Designing a minibinder against bacterial ribonuclease P protein

How can a small helical protein grip a surface rich in arginine and lysine? These long, flexible side chains are comfortable in water, so a binder must repay the cost of covering them with well-placed polar partners or close nonpolar contact. The target here is the protein component of bacterial ribonuclease P, and the binder has 63 residues. All structures and effects on binding are computed estimates, and none has been tested by experiment.

Target sequence: MFVSLRSPADFLAVYRTGTRSRKGGLLVIQAKRDDGIPRLGFVAGKKVGNAVQRNRAKRRMREAARRVDLPSGFDIVLVATAEVNDAAFPTLVDWLSDLLEANRMKIEGKRS

Starting binder: SLPEEMRRFLKSEELIKKLKELKKYETVEEILELFRKVAEAMFNDEEQIEESVEIVKRNLKLV

Co-folded model of the target and the binder:
Amino acid sequence: MFVSLRSPADFLAVYRTGTRSRKGGLLVIQAKRDDGIPRLGFVAGKKVGNAVQRNRAKRRMREAARRVDLPSGFDIVLVATAEVNDAAFPTLVDWLSDLLEANRMKIEGKRS
Amino acid sequence: SLPEEMRRFLKSEELIKKLKELKKYETVEEILELFRKVAEAMFNDEEQIEESVEIVKRNLKLV
């Protein structure tokens, strides 16, 4: 369960400070905040295509986010390239799942 | 054309304060690239994206 990340300022904070991982056509950036339901934003730029293709990529990423466990207390931004629209939906879900795990390991990782 | 709420944010004291802080450490080009990603999150329409970035570019000249 998640809600939309709606504030431009909150998006900017995630981009500046977030932990990020990249796989296939998907980039996942996440930043810790206090508590609560995860807030998600979806980015699809010119590399994805025209406005229709960008909206489609955002819809596909949003649906994939409904299929995975999202960490509470995070603001999360998903960023697409054109490959998001080309991937089979199960592949997109797998990318997202793997990237959330990669970010979790970075955030919870052992520091020397 | 941009929604009025977004236009007000782009000219707000909050954003101007953040732009002043960013200019201490980042180039104008770096700031605009970052803000383009924010605009891409908010809009699908290229004209709205470009208008948002142009407003920030203009504000960066003022700070």

Every mutation is in the binder, and each trial is built on and compared with the running best.

What does Glu26Tyr do in a binder loop? The starting design has no reliable position on the target, so Glu26 has no assignable contacts. The mutation is predicted to stabilize the complex, and it enters the running best. Tyr26 makes no consistent target contact at this stage, so the contacts leave the gain unexplained.

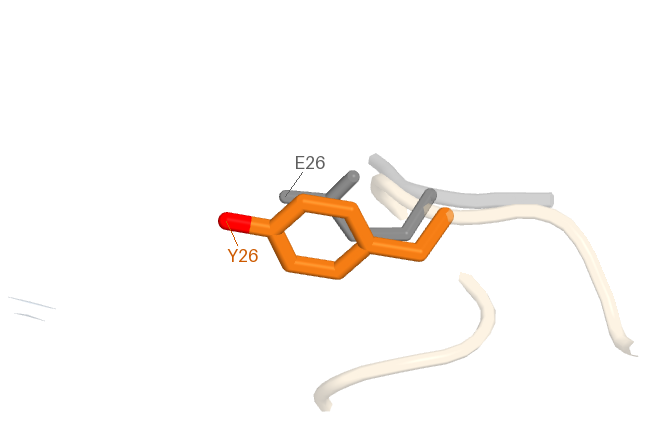
Glu26Tyr, with no target residue near enough to draw; close-ups show old side chains in gray, new ones in orange and target residues in blue. Dashes in these pictures mark polar contacts in a single prediction; the discussion ignores those that don't recur across predictions.

Binder loop residue Asn44 lies against the target's Asn55 and Lys58, hydrogen bonds to both, and has a backbone hydrogen bond with Arg54. How does Asn44Lys fare? It is predicted to destabilize the complex greatly, and the binder loses its defined placement. A long cation is probably ill suited to this positive pocket.

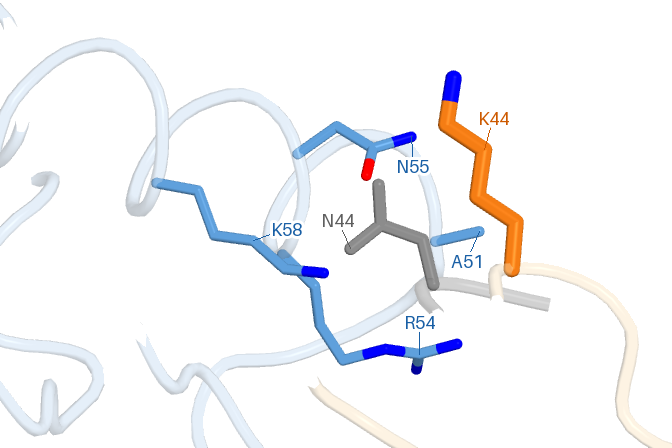
Asn44Lys beside target Arg54, Asn55 and Lys58.

What about Asn44Gln with Glu50Asp? The first lengthens that hydrogen-bonding amide, and the second shortens a fourth-helix residue that grazes target Lys46. The pair is predicted to be strongly deleterious, with no dependable binding mode. Glutamine may overreach the partners of Asn44, though the two mutations cannot be separated.

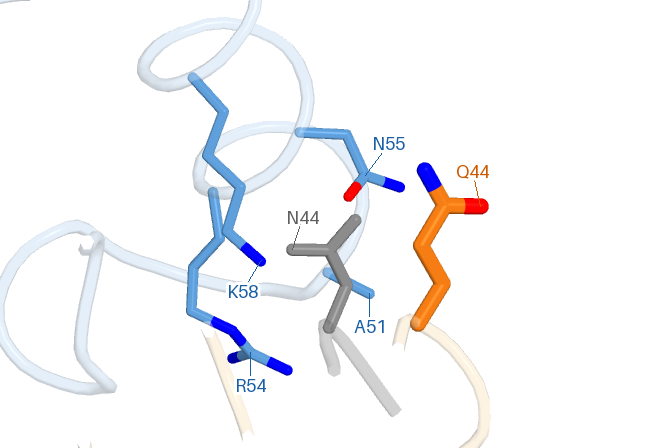
Asn44Gln with target Ala51, Arg54, Asn55 and Lys58.

In the binder's third helix, Leu34 rests against target Leu12, Tyr15 and Arg16, while Glu46 in the fourth forms salt bridges with target Lys46 and Arg54. What follows from Leu34Pro and Glu46His? The variant is predicted to bind far more weakly and cannot be placed reliably. Proline may distort the helix, and histidine gives up the negative charge; either could be responsible.

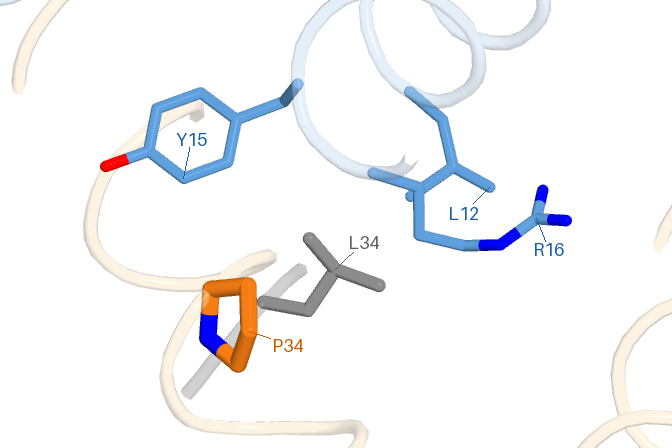
Leu34Pro laid onto the earlier design's pose, near target Leu12, Tyr15 and Arg16.

How does the binder respond to Phe35Asp and Phe43Tyr? Phe35, in the third helix, contacts target Leu12, and loop residue Phe43 has a backbone hydrogen bond with target Lys58. A large destabilization is predicted, and the docking becomes uncertain. Putting a charge beside a leucine is the likelier cost, although neither mutation is tested alone.

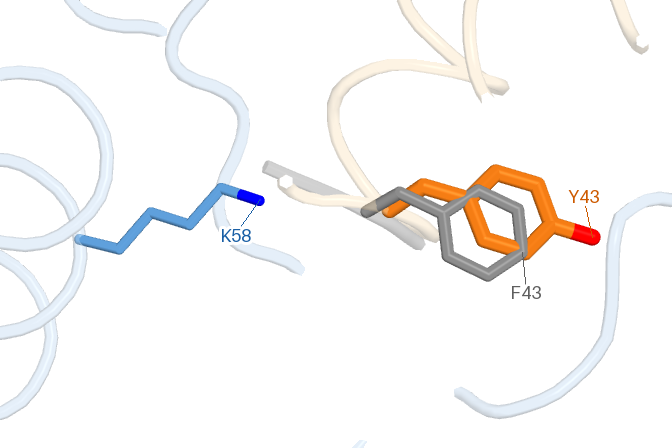
Phe43Tyr near target Lys58.

Along the same binder helix, Lys37 leans on target Tyr15 and Ala41 on target Phe11. What is the effect of Lys37Met with Ala41Tyr? Together they are predicted to be deleterious, leaving no settled arrangement. A tyrosine ring may not fit where a methyl group meets the target.

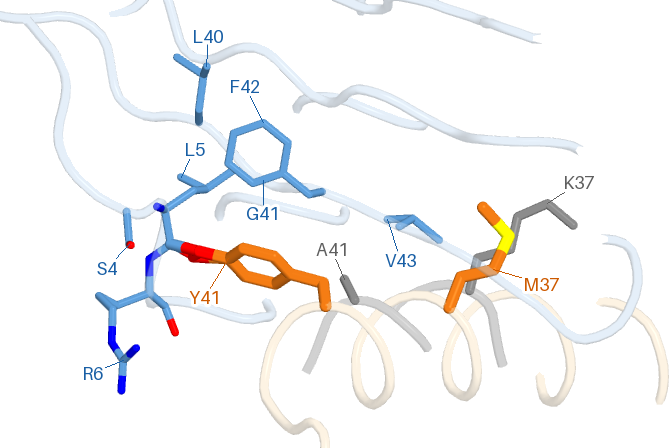
Ala41Tyr and Lys37Met, with target residues including Leu5, Arg6, Phe42 and Val43.

What happens with Asn44Asp, which keeps the size of the binder residue facing target Arg54, Asn55 and Lys58 but makes it negative? This design is predicted to bind more weakly, and its placement is unresolved. Charge complementarity is evidently not enough here, and there are no dependable contacts to show why.

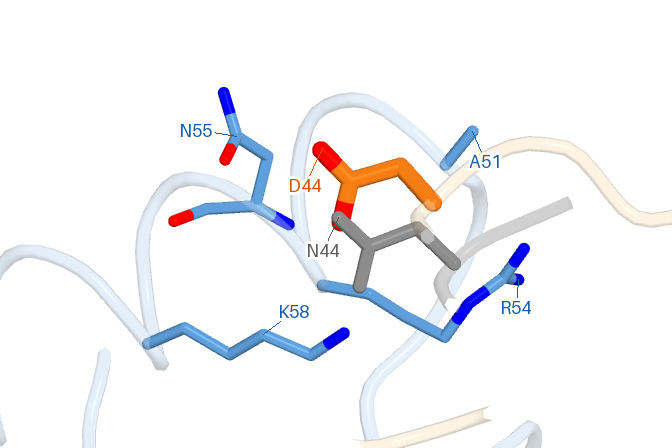
Asn44Asp beside target Arg54, Asn55 and Lys58.

Glu40, in the binder's third helix, lies against target Gly45 and has a backbone hydrogen bond with Lys58. What comes of Glu40Arg together with Ala41Ser, at the contact with target Phe11? The combination is predicted to destabilize the complex severely, and no clear docking survives. Arginine may be repelled by the nearby target lysines, while serine makes a nonpolar contact polar.

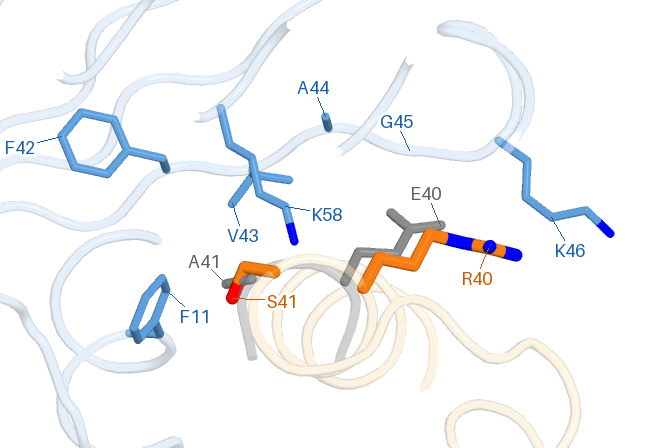
Glu40Arg and Ala41Ser near target Phe11, Gly45, Lys46 and Lys58.

Binder Glu40 and Phe43 both make backbone hydrogen bonds with target Lys58. How do Glu40Asp and Phe43Tyr affect the design? Binding is predicted to be much weaker, with no trustworthy placement. Aspartate keeps the charge but is shorter and less favorable in helices, which may matter. Tyr43, however, has now appeared in two poor variants and may share the blame.

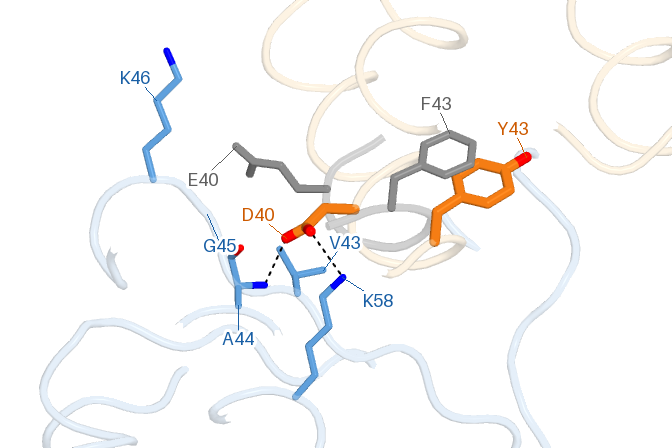
Glu40Asp and Phe43Tyr near target Gly45, Lys46 and Lys58.

What if Phe35Leu shrinks the side chain meeting target Leu12 while Glu40Tyr enlarges the one beside target Gly45? The pair is predicted to be highly deleterious, and the binder's position becomes indeterminate. Reduced nonpolar packing and the loss of an acid are both plausible causes.

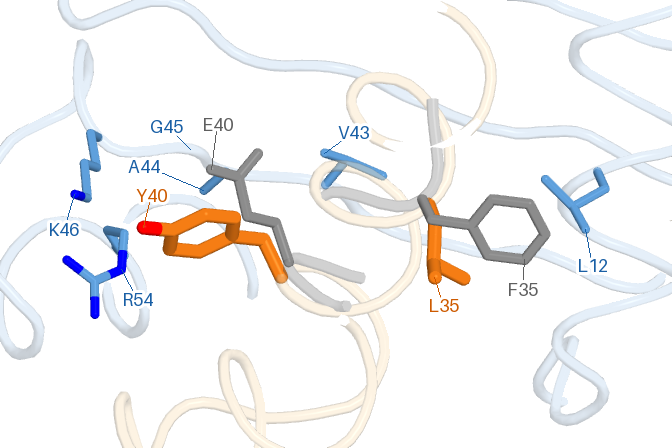
Glu40Tyr and Phe35Leu, with target Leu12, Gly45, Lys46 and Arg54.

Binder Val38, also in the third helix, nestles among target Pro8, Phe11 and Leu12, and Ala41 meets the same Phe11. What do Val38Met and Ala41Tyr do? They are predicted to destabilize the complex, which lacks a reliable geometry. Both variants carrying Tyr41 fare poorly, consistent with crowding, though Met38 could contribute.

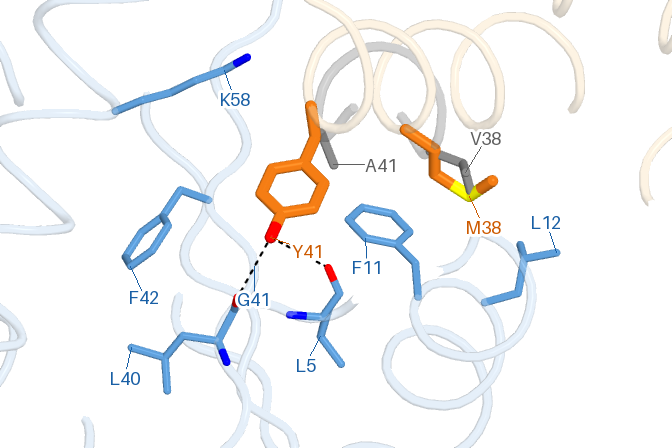
Ala41Tyr and Val38Met near target Leu5, Phe11, Leu12 and Phe42.

Lys18, in the binder's second helix, sits close to the like-charged target Arg16. How does Lys18Tyr fare with Glu40Leu, at the contact with target Gly45? The variant is predicted to bind far more weakly and has no well-defined placement. Any relief of repulsion seems outweighed, perhaps by the loss of Glu40.

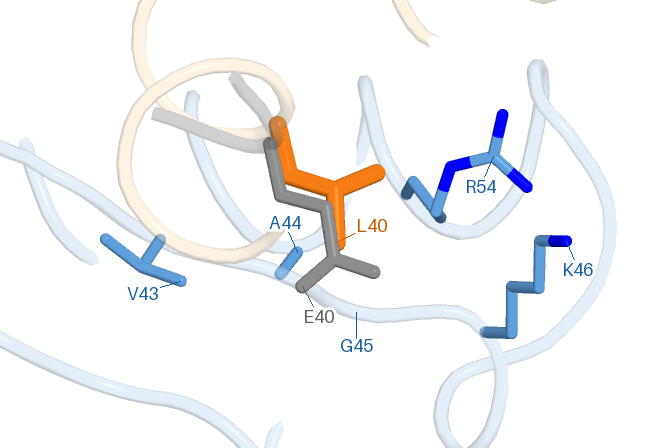
Glu40Leu near target Ala44, Gly45, Lys46 and Arg54.

What results from Phe35Leu and Glu40Leu, at the binder's contacts with target Leu12 and Gly45? Again the mutations are predicted to be strongly deleterious, and the docking is unresolved. Leucine suits helices, so helix preference alone is unlikely to explain the run of losses involving position 40. Each, though, includes a second mutation.

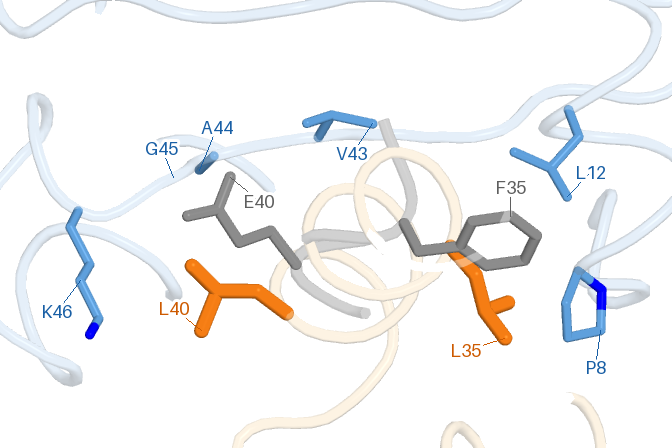
Glu40Leu and Phe35Leu, with target Pro8, Leu12, Gly45 and Lys46.

Met42, at the end of the binder's third helix, only brushes target Leu5, Arg6 and Pro8. What happens when Met42Phe joins Asn44Asp, in the loop facing target Arg54, Asn55 and Lys58? The pair is predicted to stabilize the complex greatly, and both enter the running best. Binder Phe42 fits against target Arg6, Ser7, Pro8 and Phe11. Asp44 keeps the hydrogen bonds with Asn55 and Arg54 and forms a salt bridge with Lys58. Elsewhere, binder Leu2 reaches target Arg6, and Lys18 no longer crowds target Arg16.

Since Asp44 alone is unfavorable, Phe42 makes the difference, perhaps by seating the helix so that the aspartate can pair properly. Whether Phe42 needs Asp44 is unknown.

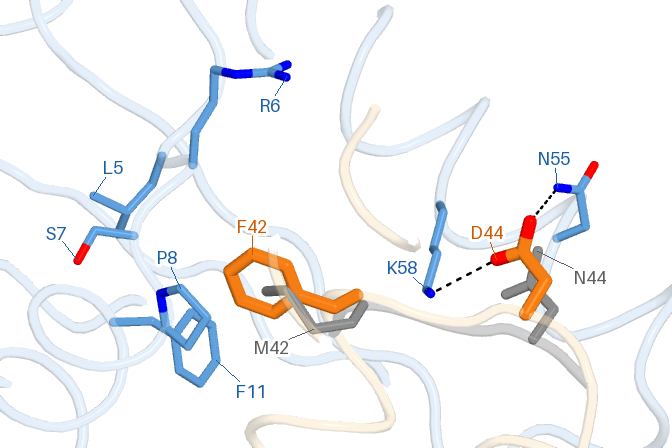
Asn44Asp and Met42Phe, with target Arg6, Pro8, Phe11, Asn55 and Lys58.

Phe9, in the binder's first helix, touches target Pro8, and Leu34 spans target Leu12, Tyr15 and Arg16. What do Phe9Met and Leu34Ile change? This variant is predicted to bind much more weakly. Met9 still meets Pro8, but Ile34 retains only Tyr15. Binder Leu2 and Glu5 lose target Arg6, Lys18 moves from target Leu12 to Ala9, and Glu14 approaches both Ala9 and the like-charged target Asp10. The binder appears to shift, possibly because isoleucine branches closer to the backbone, though Met9 may also be involved.

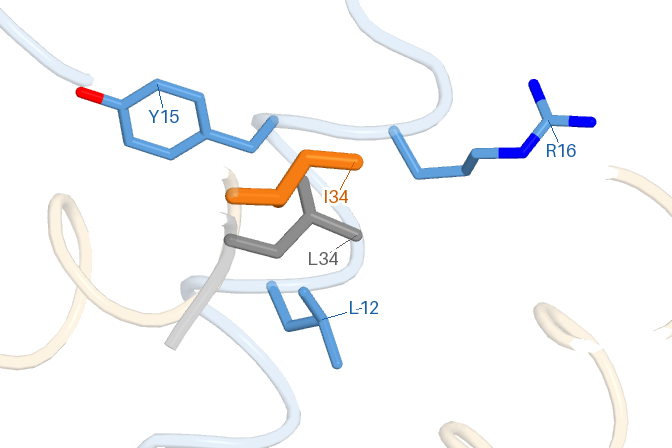
Leu34Ile beside target Leu12, Tyr15 and Arg16.

In the running best, binder Lys18 lies against target Leu12, and Phe43 keeps its backbone bond with target Lys58. What is the effect of Lys18Val with Phe43Glu? The pair is predicted to be about neutral and is not kept. Val18 only grazes Leu12, and Glu43 makes just slight contact with Lys58. Neither old side chain seems essential, unless opposing effects cancel.

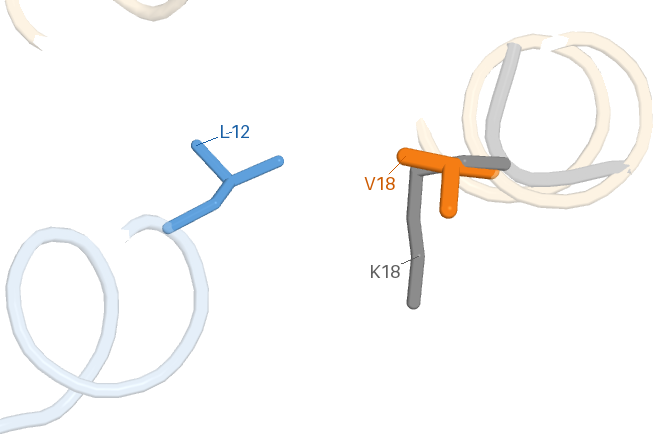
Lys18Val near target Leu12.

How about Lys18Ile, at that contact with target Leu12, together with Glu50Lys, which replaces an acid that skims target Lys46? The combination is predicted to be beneficial, and both join the running best. Ile18 settles against target Ala9, while Lys50 has no lasting target contact. Asp44 gains packing with target Ala51 and Asn55, although binder Phe42 loses target Ser7 and Arg36 nears the like-charged target Arg54. Better nonpolar contact and a snugger loop may explain the gain, but neither mutation can be credited alone.

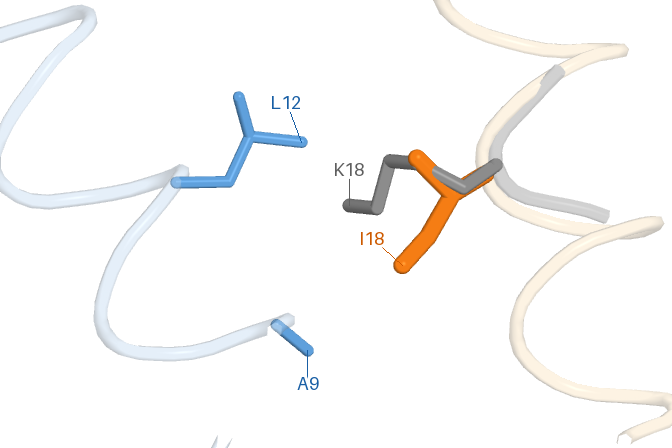
Lys18Ile near target Ala9 and Leu12.

What does Glu40Pro do by itself, where the binder meets target Gly45 and bonds through its backbone to Lys58? It is predicted to destabilize the complex severely, and the binder can no longer be placed with confidence. Proline removes the acid and probably distorts the helix just before the loop carrying Asp44.

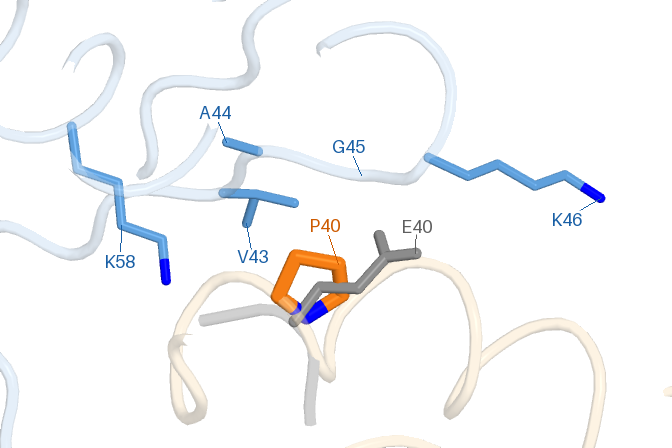
Glu40Pro laid onto the earlier design's pose, near target Gly45, Lys46 and Lys58.

The best design overall carries Lys18Ile, Glu26Tyr, Met42Phe, Asn44Asp and Glu50Lys. It is predicted to bind far more tightly than the start, with a confidently modeled interface in which Tyr26 now lies against target Arg16 and hydrogen bonds to it.

Final binder: SLPEEMRRFLKSEELIKILKELKKYYTVEEILELFRKVAEAFFDDEEQIKESVEIVKRNLKLV

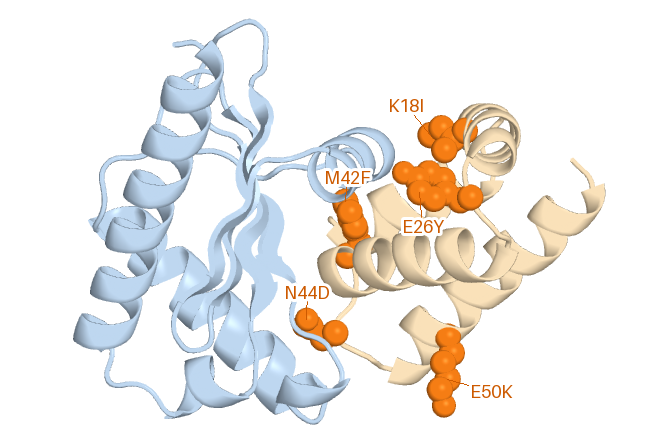
The final complex, with the target in pale blue, the binder in pale orange and side chains that differ from the start as orange spheres.

What, then, does this target want? The predictions favor closely fitted nonpolar side chains over its Pro8, Phe11, Leu12 and Tyr15. The binder's third helix supplies most of them: leucine at 34, phenylalanine at 35 and 42, valine at 38 and a small alanine at 41. Binder Phe9 and Ile18 extend the cover to target Ala9, while Glu5 pairs with target Arg6 and Tyr26 with Arg16.

Around target Arg54, Asn55 and Lys58, the predictions favor backbone hydrogen bonds and well-placed acids: glutamate at binder positions 40 and 46, and aspartate at 44 provided Phe42 accompanies it. Positions 18, 43 and 50 appear more tolerant, although variants with tyrosine at 18 or 43 fare poorly.

The predictions disfavor proline in the third helix, a longer or positive residue at 44, bulk at 41, and replacing Leu34, Phe35 or Glu40. Most of these cautions come from paired mutations, so they are firmest for lysine at 44 and proline at 40, each tried alone.